# Nanobody substitutions against a PaaI family thioesterase

The target is a PaaI family thioesterase from Pseudomonadota: MTIDEIIALLNQQRPACVETLNGKVVEYLPEKNQLSMQFEPGLNCCHSVNIVQGGYVTAMLDAAMAHVTIAAEKFRTNPSSIDINVSFLRPSRAGKHTAVGSIVKLGKTVGYLRAELFNDNGDLTATATSSVYLTRHTPNHS

The starting nanobody, numbered sequentially rather than by an antibody scheme: QVQLVESGGGLVQVGGSLRLSCVVSGSIGWILVMGWYRQAPGKRREMVADIIGLDYTDYAGSVKGRFTISRDNAKKTSYLQMNNVKPEDTGVYYCRLLTSGSYWGQGTQVTVSS

Modelled complex:
Amino acid sequence: MTIDEIIALLNQQRPACVETLNGKVVEYLPEKNQLSMQFEPGLNCCHSVNIVQGGYVTAMLDAAMAHVTIAAEKFRTNPSSIDINVSFLRPSRAGKHTAVGSIVKLGKTVGYLRAELFNDNGDLTATATSSVYLTRHTPNHS
Amino acid sequence: QVQLVESGGGLVQVGGSLRLSCVVSGSIGWILVMGWYRQAPGKRREMVADIIGLDYTDYAGSVKGRFTISRDNAKKTSYLQMNNVKPEDTGVYYCRLLTSGSYWGQGTQVTVSS
Repeated sequence: MTIDEIIALLNQQRPACVETLNGKVVEYLPEKNQLSMQFEPGLNCCHSVNIVQGGYVTAMLDAAMAHVTIAAEKFRTNPSSIDINVSFLRPSRAGKHTAVGSIVKLGKTVGYLRAELFNDNGDLTATATSSVYLTRHTPNHS
Repeated sequence: QVQLVESGGGLVQVGGSLRLSCVVSGSIGWILVMGWYRQAPGKRREMVADIIGLDYTDYAGSVKGRFTISRDNAKKTSYLQMNNVKPEDTGVYYCRLLTSGSYWGQGTQVTVSS
């Protein structure tokens, strides 16, 4: 699998939550264990005027962490969140955002992930860490 | 919840063709891989073919050029077209699905006879 094939496959089929946030994968850097997604949450994701509700901020960060894992494992592993810890550093306003997901460590059954969220000006608006359970496409002996 | 039901197995003559189907029922999220595995008597279950996402296919060397995996998203169905079958293709064929969980079908018997 090439990098371009991985990005194309990730963008062929999007989870409903990623579609709601107008999200897509734009970059995959396997040497950095890092993947970038662009999102554009609209006013329907906001709790006041144009400030994105914290749950939707969390969803963008979570999506980036899930996608970097799927890319690195070439679609043969699904990450299921055990926990997600988010620090909200600045208001995230409706409009373009970039979420950068990174792999801290992938063990046999548990992975550790990180993400950062940037607004259109390049300001860091939120960070996350997550532990995930790894479900692998590996046959059991029988 | 999620169930995989295989069909299309049976007896086929050497050099013949057979088409296996696997219907997915239940609530499923993002499908990462749909696949076919097989197990001959006294052997371990082995990968036959995978389809990743909508159209990226991967095959075991022993079946490449003879078997074709495909999927129909509207019907939530995976197909394995088996052409030019050989005696070594005899076994129980299992459908597999990776989504948020990993699932196996119950299997369908394929027997290749001369």

All structures and outcomes here are computed predictions, not experimental measurements.

## CDR1 and CDR3 around target H137

The first variant, V33→S in CDR1, underperforms the starting design in silico by a wide margin. Valine packs against target H137, whereas serine only grazes H137 and F75. Binder W30 also loses target L10. A new backbone hydrogen bond from binder S100 to target N78 does not compensate, suggesting that position 33 needs some nonpolar bulk.

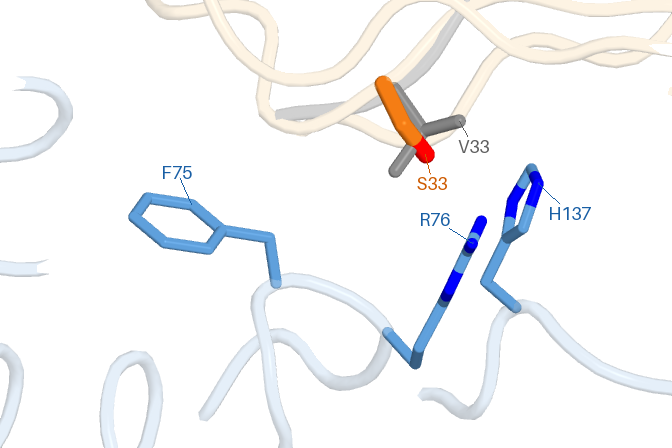
V33→S near target F75, R76 and H137, with the old side chain gray, the new one orange and target residues blue. Each close-up shows one of several predicted models, with close polar atoms joined by dashes; only those that persist from model to model count as bonds in the text.

Pairing V33→S with T99→S in CDR3 also underperforms badly in silico. No reliable pose emerges, so there are no new contacts to read. Binder T99 only brushes target N78, and removing the valine from target H137 is already costly alone, so this says little about serine at 99.

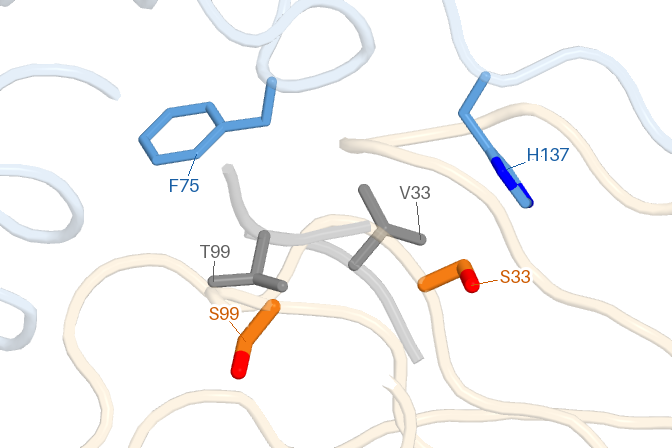
The V33→S and T99→S variant, with target F75 and H137.

With G53→T in CDR2 and R96→H in CDR3, the design heavily underperforms in silico, and its placement is uncertain. Binder R96 normally lies against target H137 and T138 and hydrogen-bonds to the T138 backbone, which a shorter histidine may not reach. Threonine could also crowd the spot where binder G53 skims target L9, Q12 and Q13. Either could be responsible.

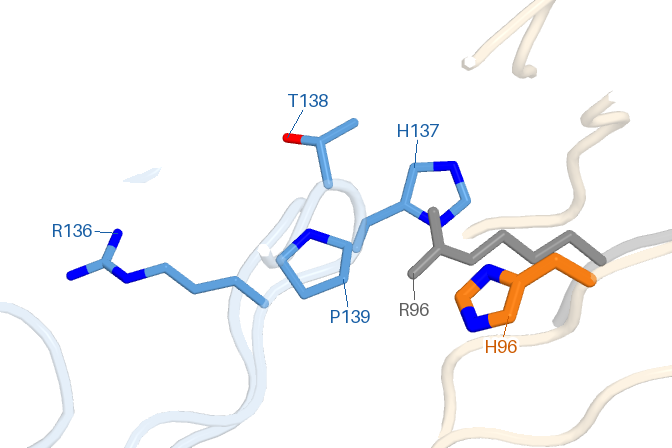
R96→H beside target R136, H137, T138 and P139.

G101→T, alone in CDR3, underperforms sharply in silico. The glycine makes only glancing contact with target T135; the threonine has no consistent partner, and the nanobody docks differently. So small a contact hardly explains this, but glycine may allow a loop shape that a branched residue resists.

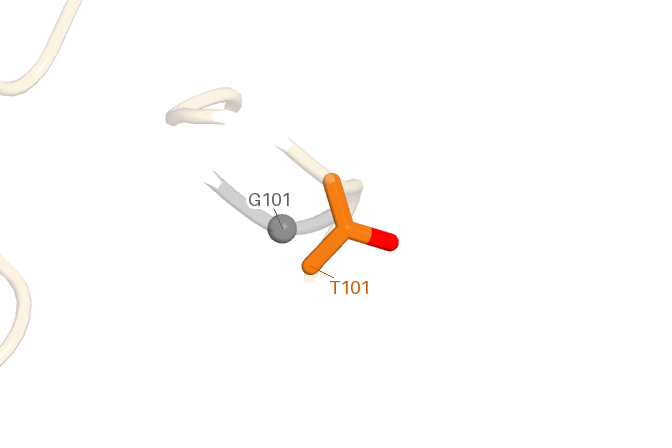
G101→T, with the old binder laid onto the new pose and no target residue close enough to draw.

The combination of Y56→F in CDR2 and L98→Y in CDR3 underperforms greatly in silico. In the starting design, binder Y56 rests on target M1 and L9, while L98 sits among target R76, T77, T135 and H137. The variant takes another pose, with F56 on target P139 and Y98 keeping only H137. The effects of removing one hydroxyl and introducing a phenol elsewhere cannot be separated.

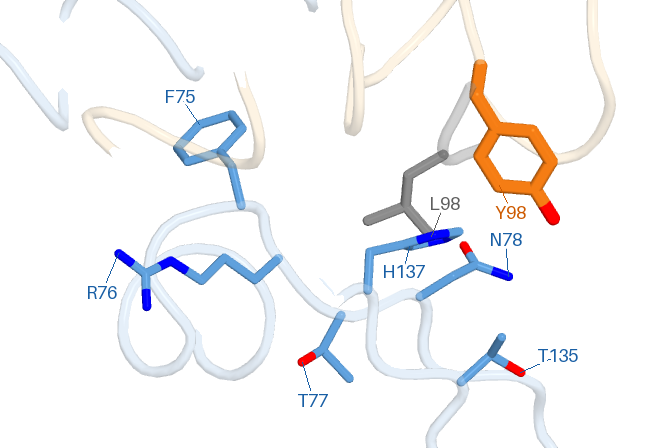
L98→Y with target F75, R76, T77, N78, T135 and H137.

Next, D50→E, S100→N and G101→I together underperform in silico, though less severely. Binder D50 in CDR2 forms a salt bridge with target R76 and a hydrogen bond to H137. In the variant's altered pose, neither E50 nor I101 holds a steady contact, and N100 stays marginal, near target N78. A changed pose again accompanies a branched residue at 101, though the other substitutions may contribute.

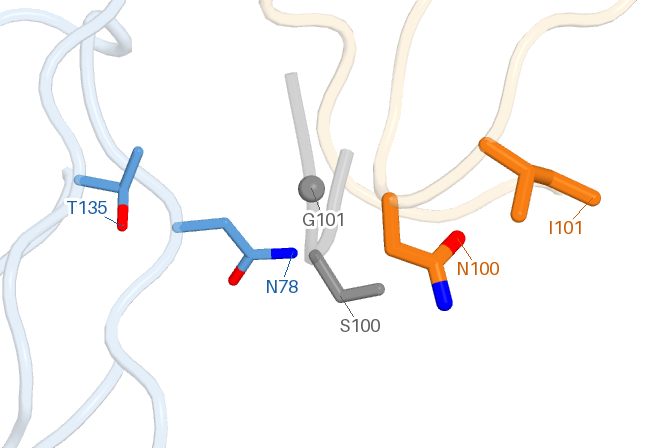
S100→N and G101→I with target N78 and T135.

## CDR2 and W30 along the target's N-terminal region and R76

I52→V underperforms in silico by a large margin. The binder's isoleucine packs against target M1 and F75, and with valine the complex has no dependable pose. Valine is just one carbon smaller, so this hydrophobic contact seems to depend on reach as well as greasiness.

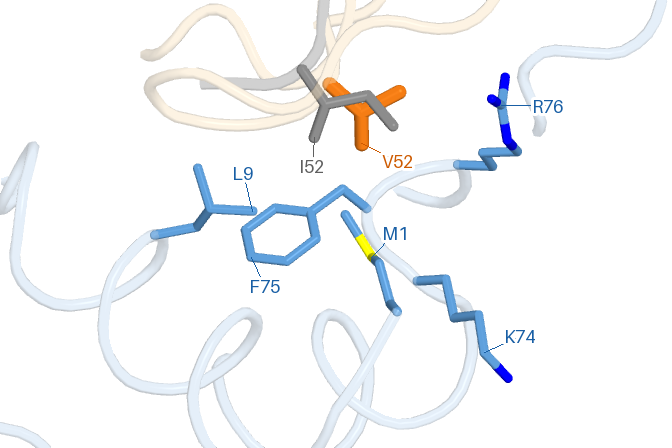
I52→V laid onto the earlier design's pose, with target M1, L9, K74, F75 and R76.

A variant carrying W30→Y, I52→S and R96→H likewise underperforms heavily in silico and cannot be placed with confidence. Binder W30 in CDR1 spreads its indole across target L10, Q13, P15, H67 and I70, a surface that tyrosine's smaller ring would probably cover less well. The I52 and R96 contacts are disturbed too, so no single cause stands out.

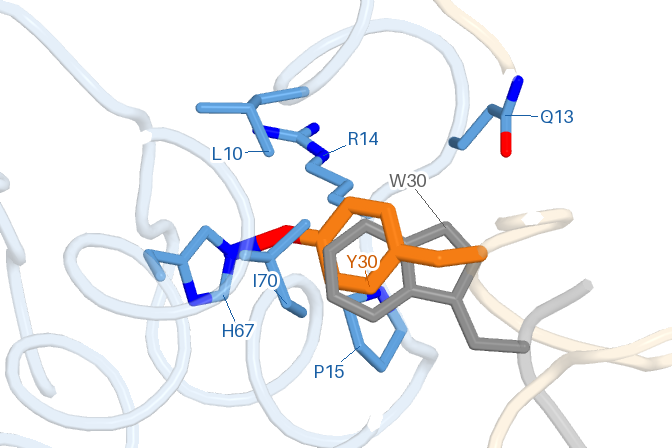
W30→Y among target L10, Q13, R14, P15, H67 and I70.

D50→E, I52→L and Y56→E together roughly match the starting design in silico. The pose shifts: binder E56 forms a salt bridge with target R76, E50 keeps only the hydrogen bond to target H137, and L52 makes little contact. Binder W30 trades target L10 for A66 and F75, while binder L54 lets go of target Q12. Gains and losses appear to cancel, with R76 still paired to an acid. The starting design stays in place.

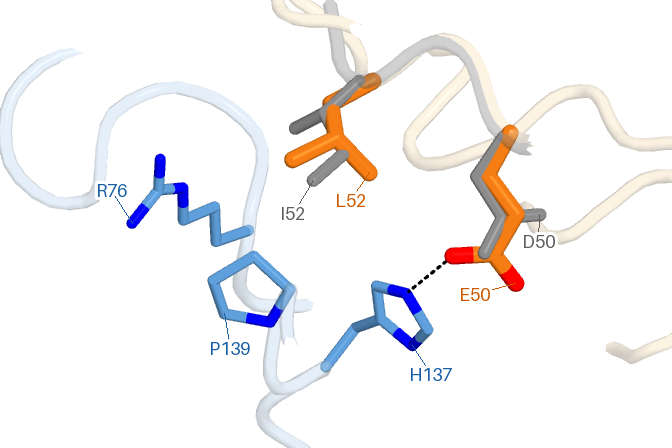
I52→L and D50→E near target R76, H137 and P139, with the old binder laid onto the new pose.

Changing CDR2 with G53→S, Y56→S and D58→W yields a variant that strongly underperforms in silico, with no trustworthy pose. Tryptophan cannot reproduce the salt bridge between binder D58 and target R76, and serine offers little of the surface that Y56 presents to target M1 and L9. Both losses are plausible causes, as is the added side chain at 53.

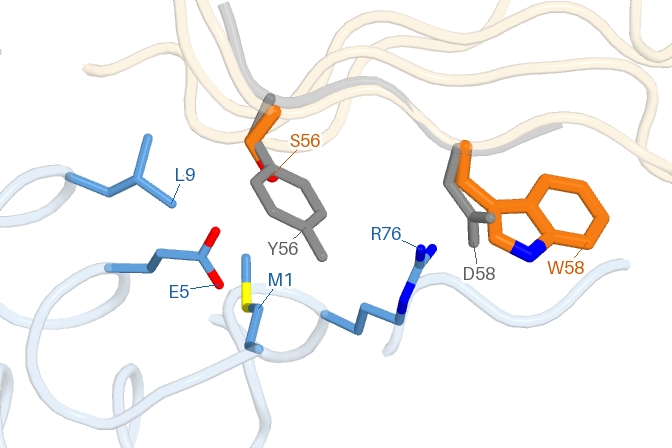
Y56→S and D58→W laid onto the earlier design's pose, with target M1, E5, L9 and R76.

D58→E outperforms the starting design in silico and becomes the best design so far. The salt bridge with target R76 persists, and the only contact change is that binder R96 stops packing against target T138. The extra methylene may let the carboxylate meet the arginine more comfortably, although the contacts themselves show no gain.

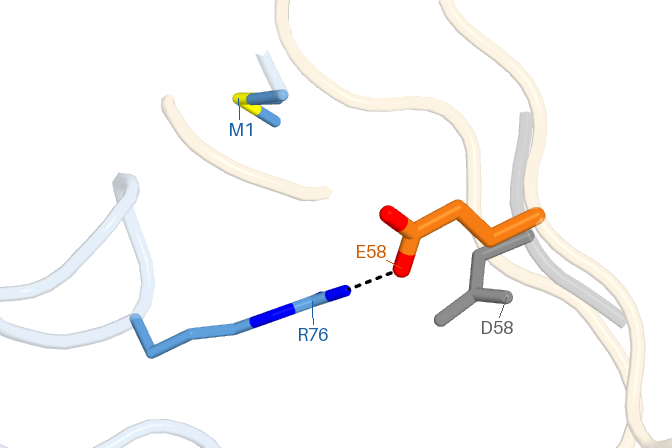
D58→E with target M1 and R76.

On this E58 background, W30→N, G101→Q and S102→W underperform dramatically in silico. Asparagine only skims target Q13 and R14, abandoning the tryptophan's broad patch, and binder Q101 remains peripheral. Binder W102 does pack against target R76, T135 and H137 and hydrogen-bonds to the T135 backbone, but binder V33 loses target H137 and I52 loses target M1. The new CDR3 contacts apparently cannot offset what is lost elsewhere.

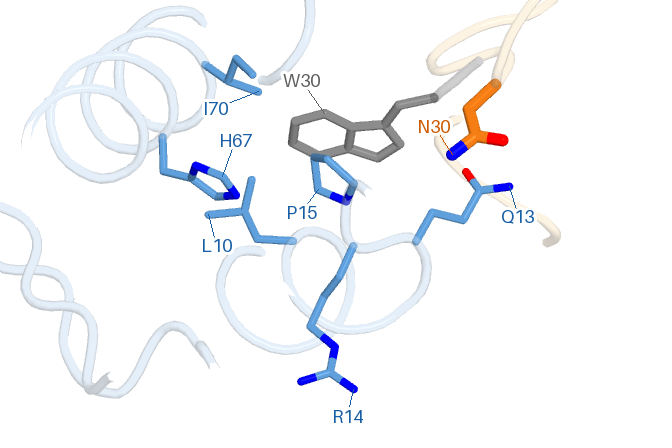
W30→N with target L10, Q13, R14, P15, H67 and I70.

## The CDR loops at the target's helices and strands

D55→T with L98→F outperforms the E58 design in silico, and both substitutions are carried forward. Binder T55 keeps the hydrogen bond to target Q12 and adds packing against it. F98 retains the leucine's partners and extends to target R136, as a broad, flat ring might. Binder framework residue R71 also gains a hydrogen bond to target Q13, while R96 switches its hydrogen bond from the backbone of target R136 to that of T138. Neither substitution is tested alone, so the credit is shared.

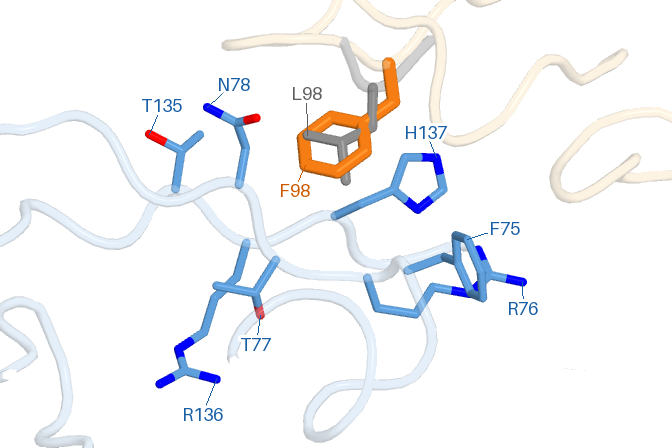
L98→F among target F75, R76, T77, N78, T135, R136 and H137.

Adding Y56→M and S100→L makes the design underperform in silico by a long way. Methionine still lies against target M1 and L9, and leucine at 100 only brushes target N78, S80 and T135. The clearest loss is next door, where binder T55 gives up both its hydrogen bond and its packing with target Q12. The tyrosine ring may help position that stretch of CDR2, but an effect of L100 cannot be excluded.

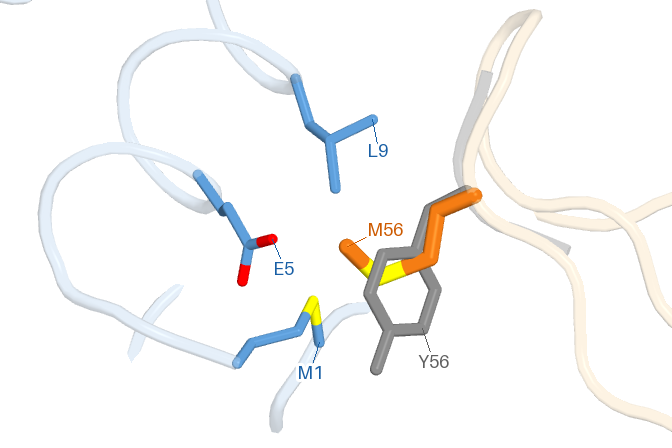
Y56→M with target M1, E5 and L9.

The set I28→T, T99→S and S102→D outperforms the best design so far in silico and replaces it. The contacts do not explain why. Binder position 28 has no stable partner before or after, 99 still grazes target N78, and 102 still grazes target H137. Smaller or more polar residues may simply suit these edge positions.

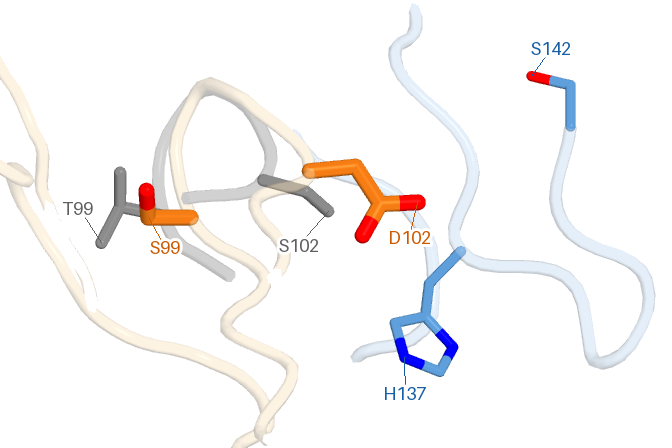
T99→S and S102→D with target H137 and S142.

From there, L32→A with S99→Y substantially underperforms in silico. Binder L32 packs against target I70 and N78, whereas alanine only just reaches F75. Tyrosine at 99 gains nothing for its size, remaining at the fringe of target N78. Binder W30, V33 and I52 also lose target H67, H137 and M1, respectively, which would fit a role for L32 in seating its neighbors.

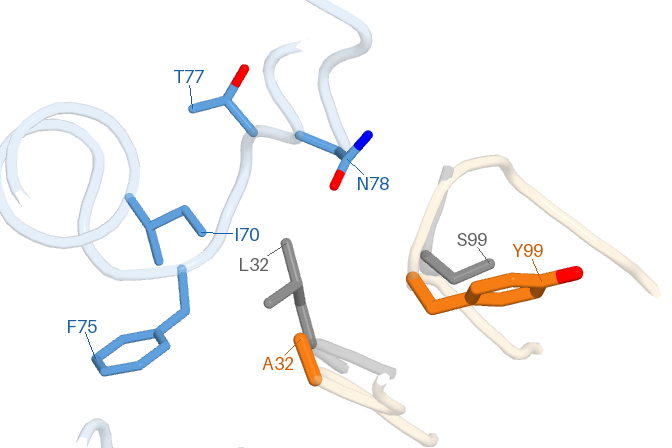
L32→A and S99→Y with target I70, F75, T77 and N78.

I52→T together with S99→P falls far behind, underperforming the best design so far in silico. Threonine holds target F75 but loses M1, consistent with the reach problem suggested by valine. Proline packs against target T77 and N78 and gains a backbone hydrogen bond with H137, yet binder L32, V33 and L54 lose target N78, H137 and Q12, respectively. Proline's rigid backbone could share the blame.

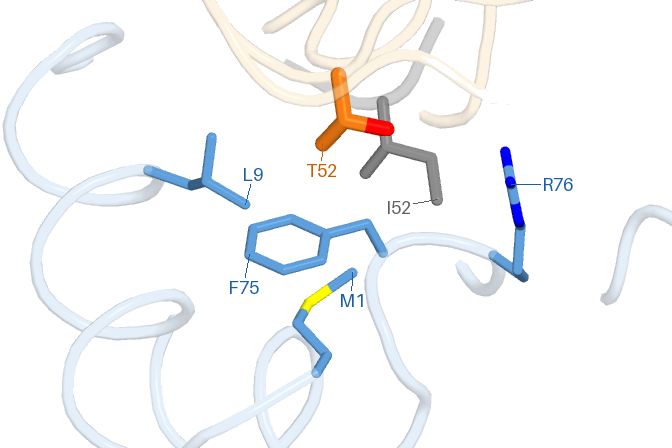
I52→T with target M1, L9, F75 and R76.

## The interface as a whole

The best design overall carries I28→T, D55→T, D58→E, L98→F, T99→S and S102→D. It far outperforms the starting design in silico, and its interface is predicted with confidence.

Its sequence is: QVQLVESGGGLVQVGGSLRLSCVVSGSTGWILVMGWYRQAPGKRREMVADIIGLTYTEYAGSVKGRFTISRDNAKKTSYLQMNNVKPEDTGVYYCRLFSSGDYWGQGTQVTVSS

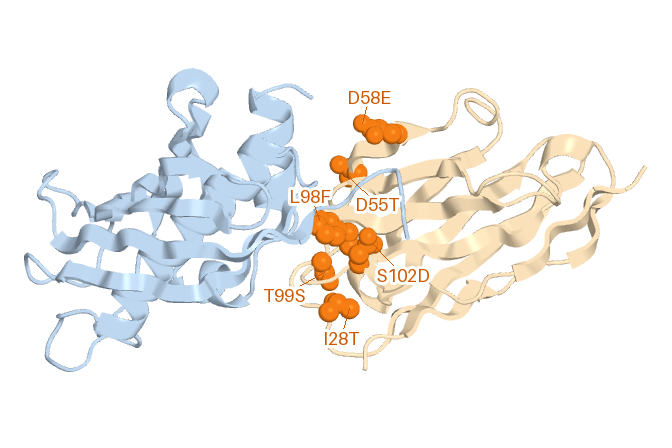
The final complex, with the target pale blue, the binder pale orange and side chains that differ from the start as orange spheres.

The predictions favor substantial hydrophobic side chains on the target's nonpolar patches: binder W30 across target L10, P15, H67 and I70, L32 on I70 and N78, I52 on M1 and F75, and Y56 on M1, E5 and L9. Around target H137, they favor V33, R96 and a phenylalanine at 98 that also covers target R76 to N78, T135 and R136. The evidence is most direct for V33 and I52, which are each changed alone.

On the polar side, the modelled interface pairs target R76 with acids at binder 50 and 58, with glutamate preferred at 58. Binder T55 and R71 supply hydrogen bonds to target Q12 and Q13. At the edges, the predictions favor small polar residues at 28, 99 and 102, supported only as a group, and glycine at 101.

The changes to avoid, on these predictions, are shrinking the hydrophobic anchors, removing an acid that pairs with target R76 without supplying another, and adding bulk at CDR3 positions 99 to 102. Variants with that extra bulk sometimes gain local contacts, but none improves on the design it comes from.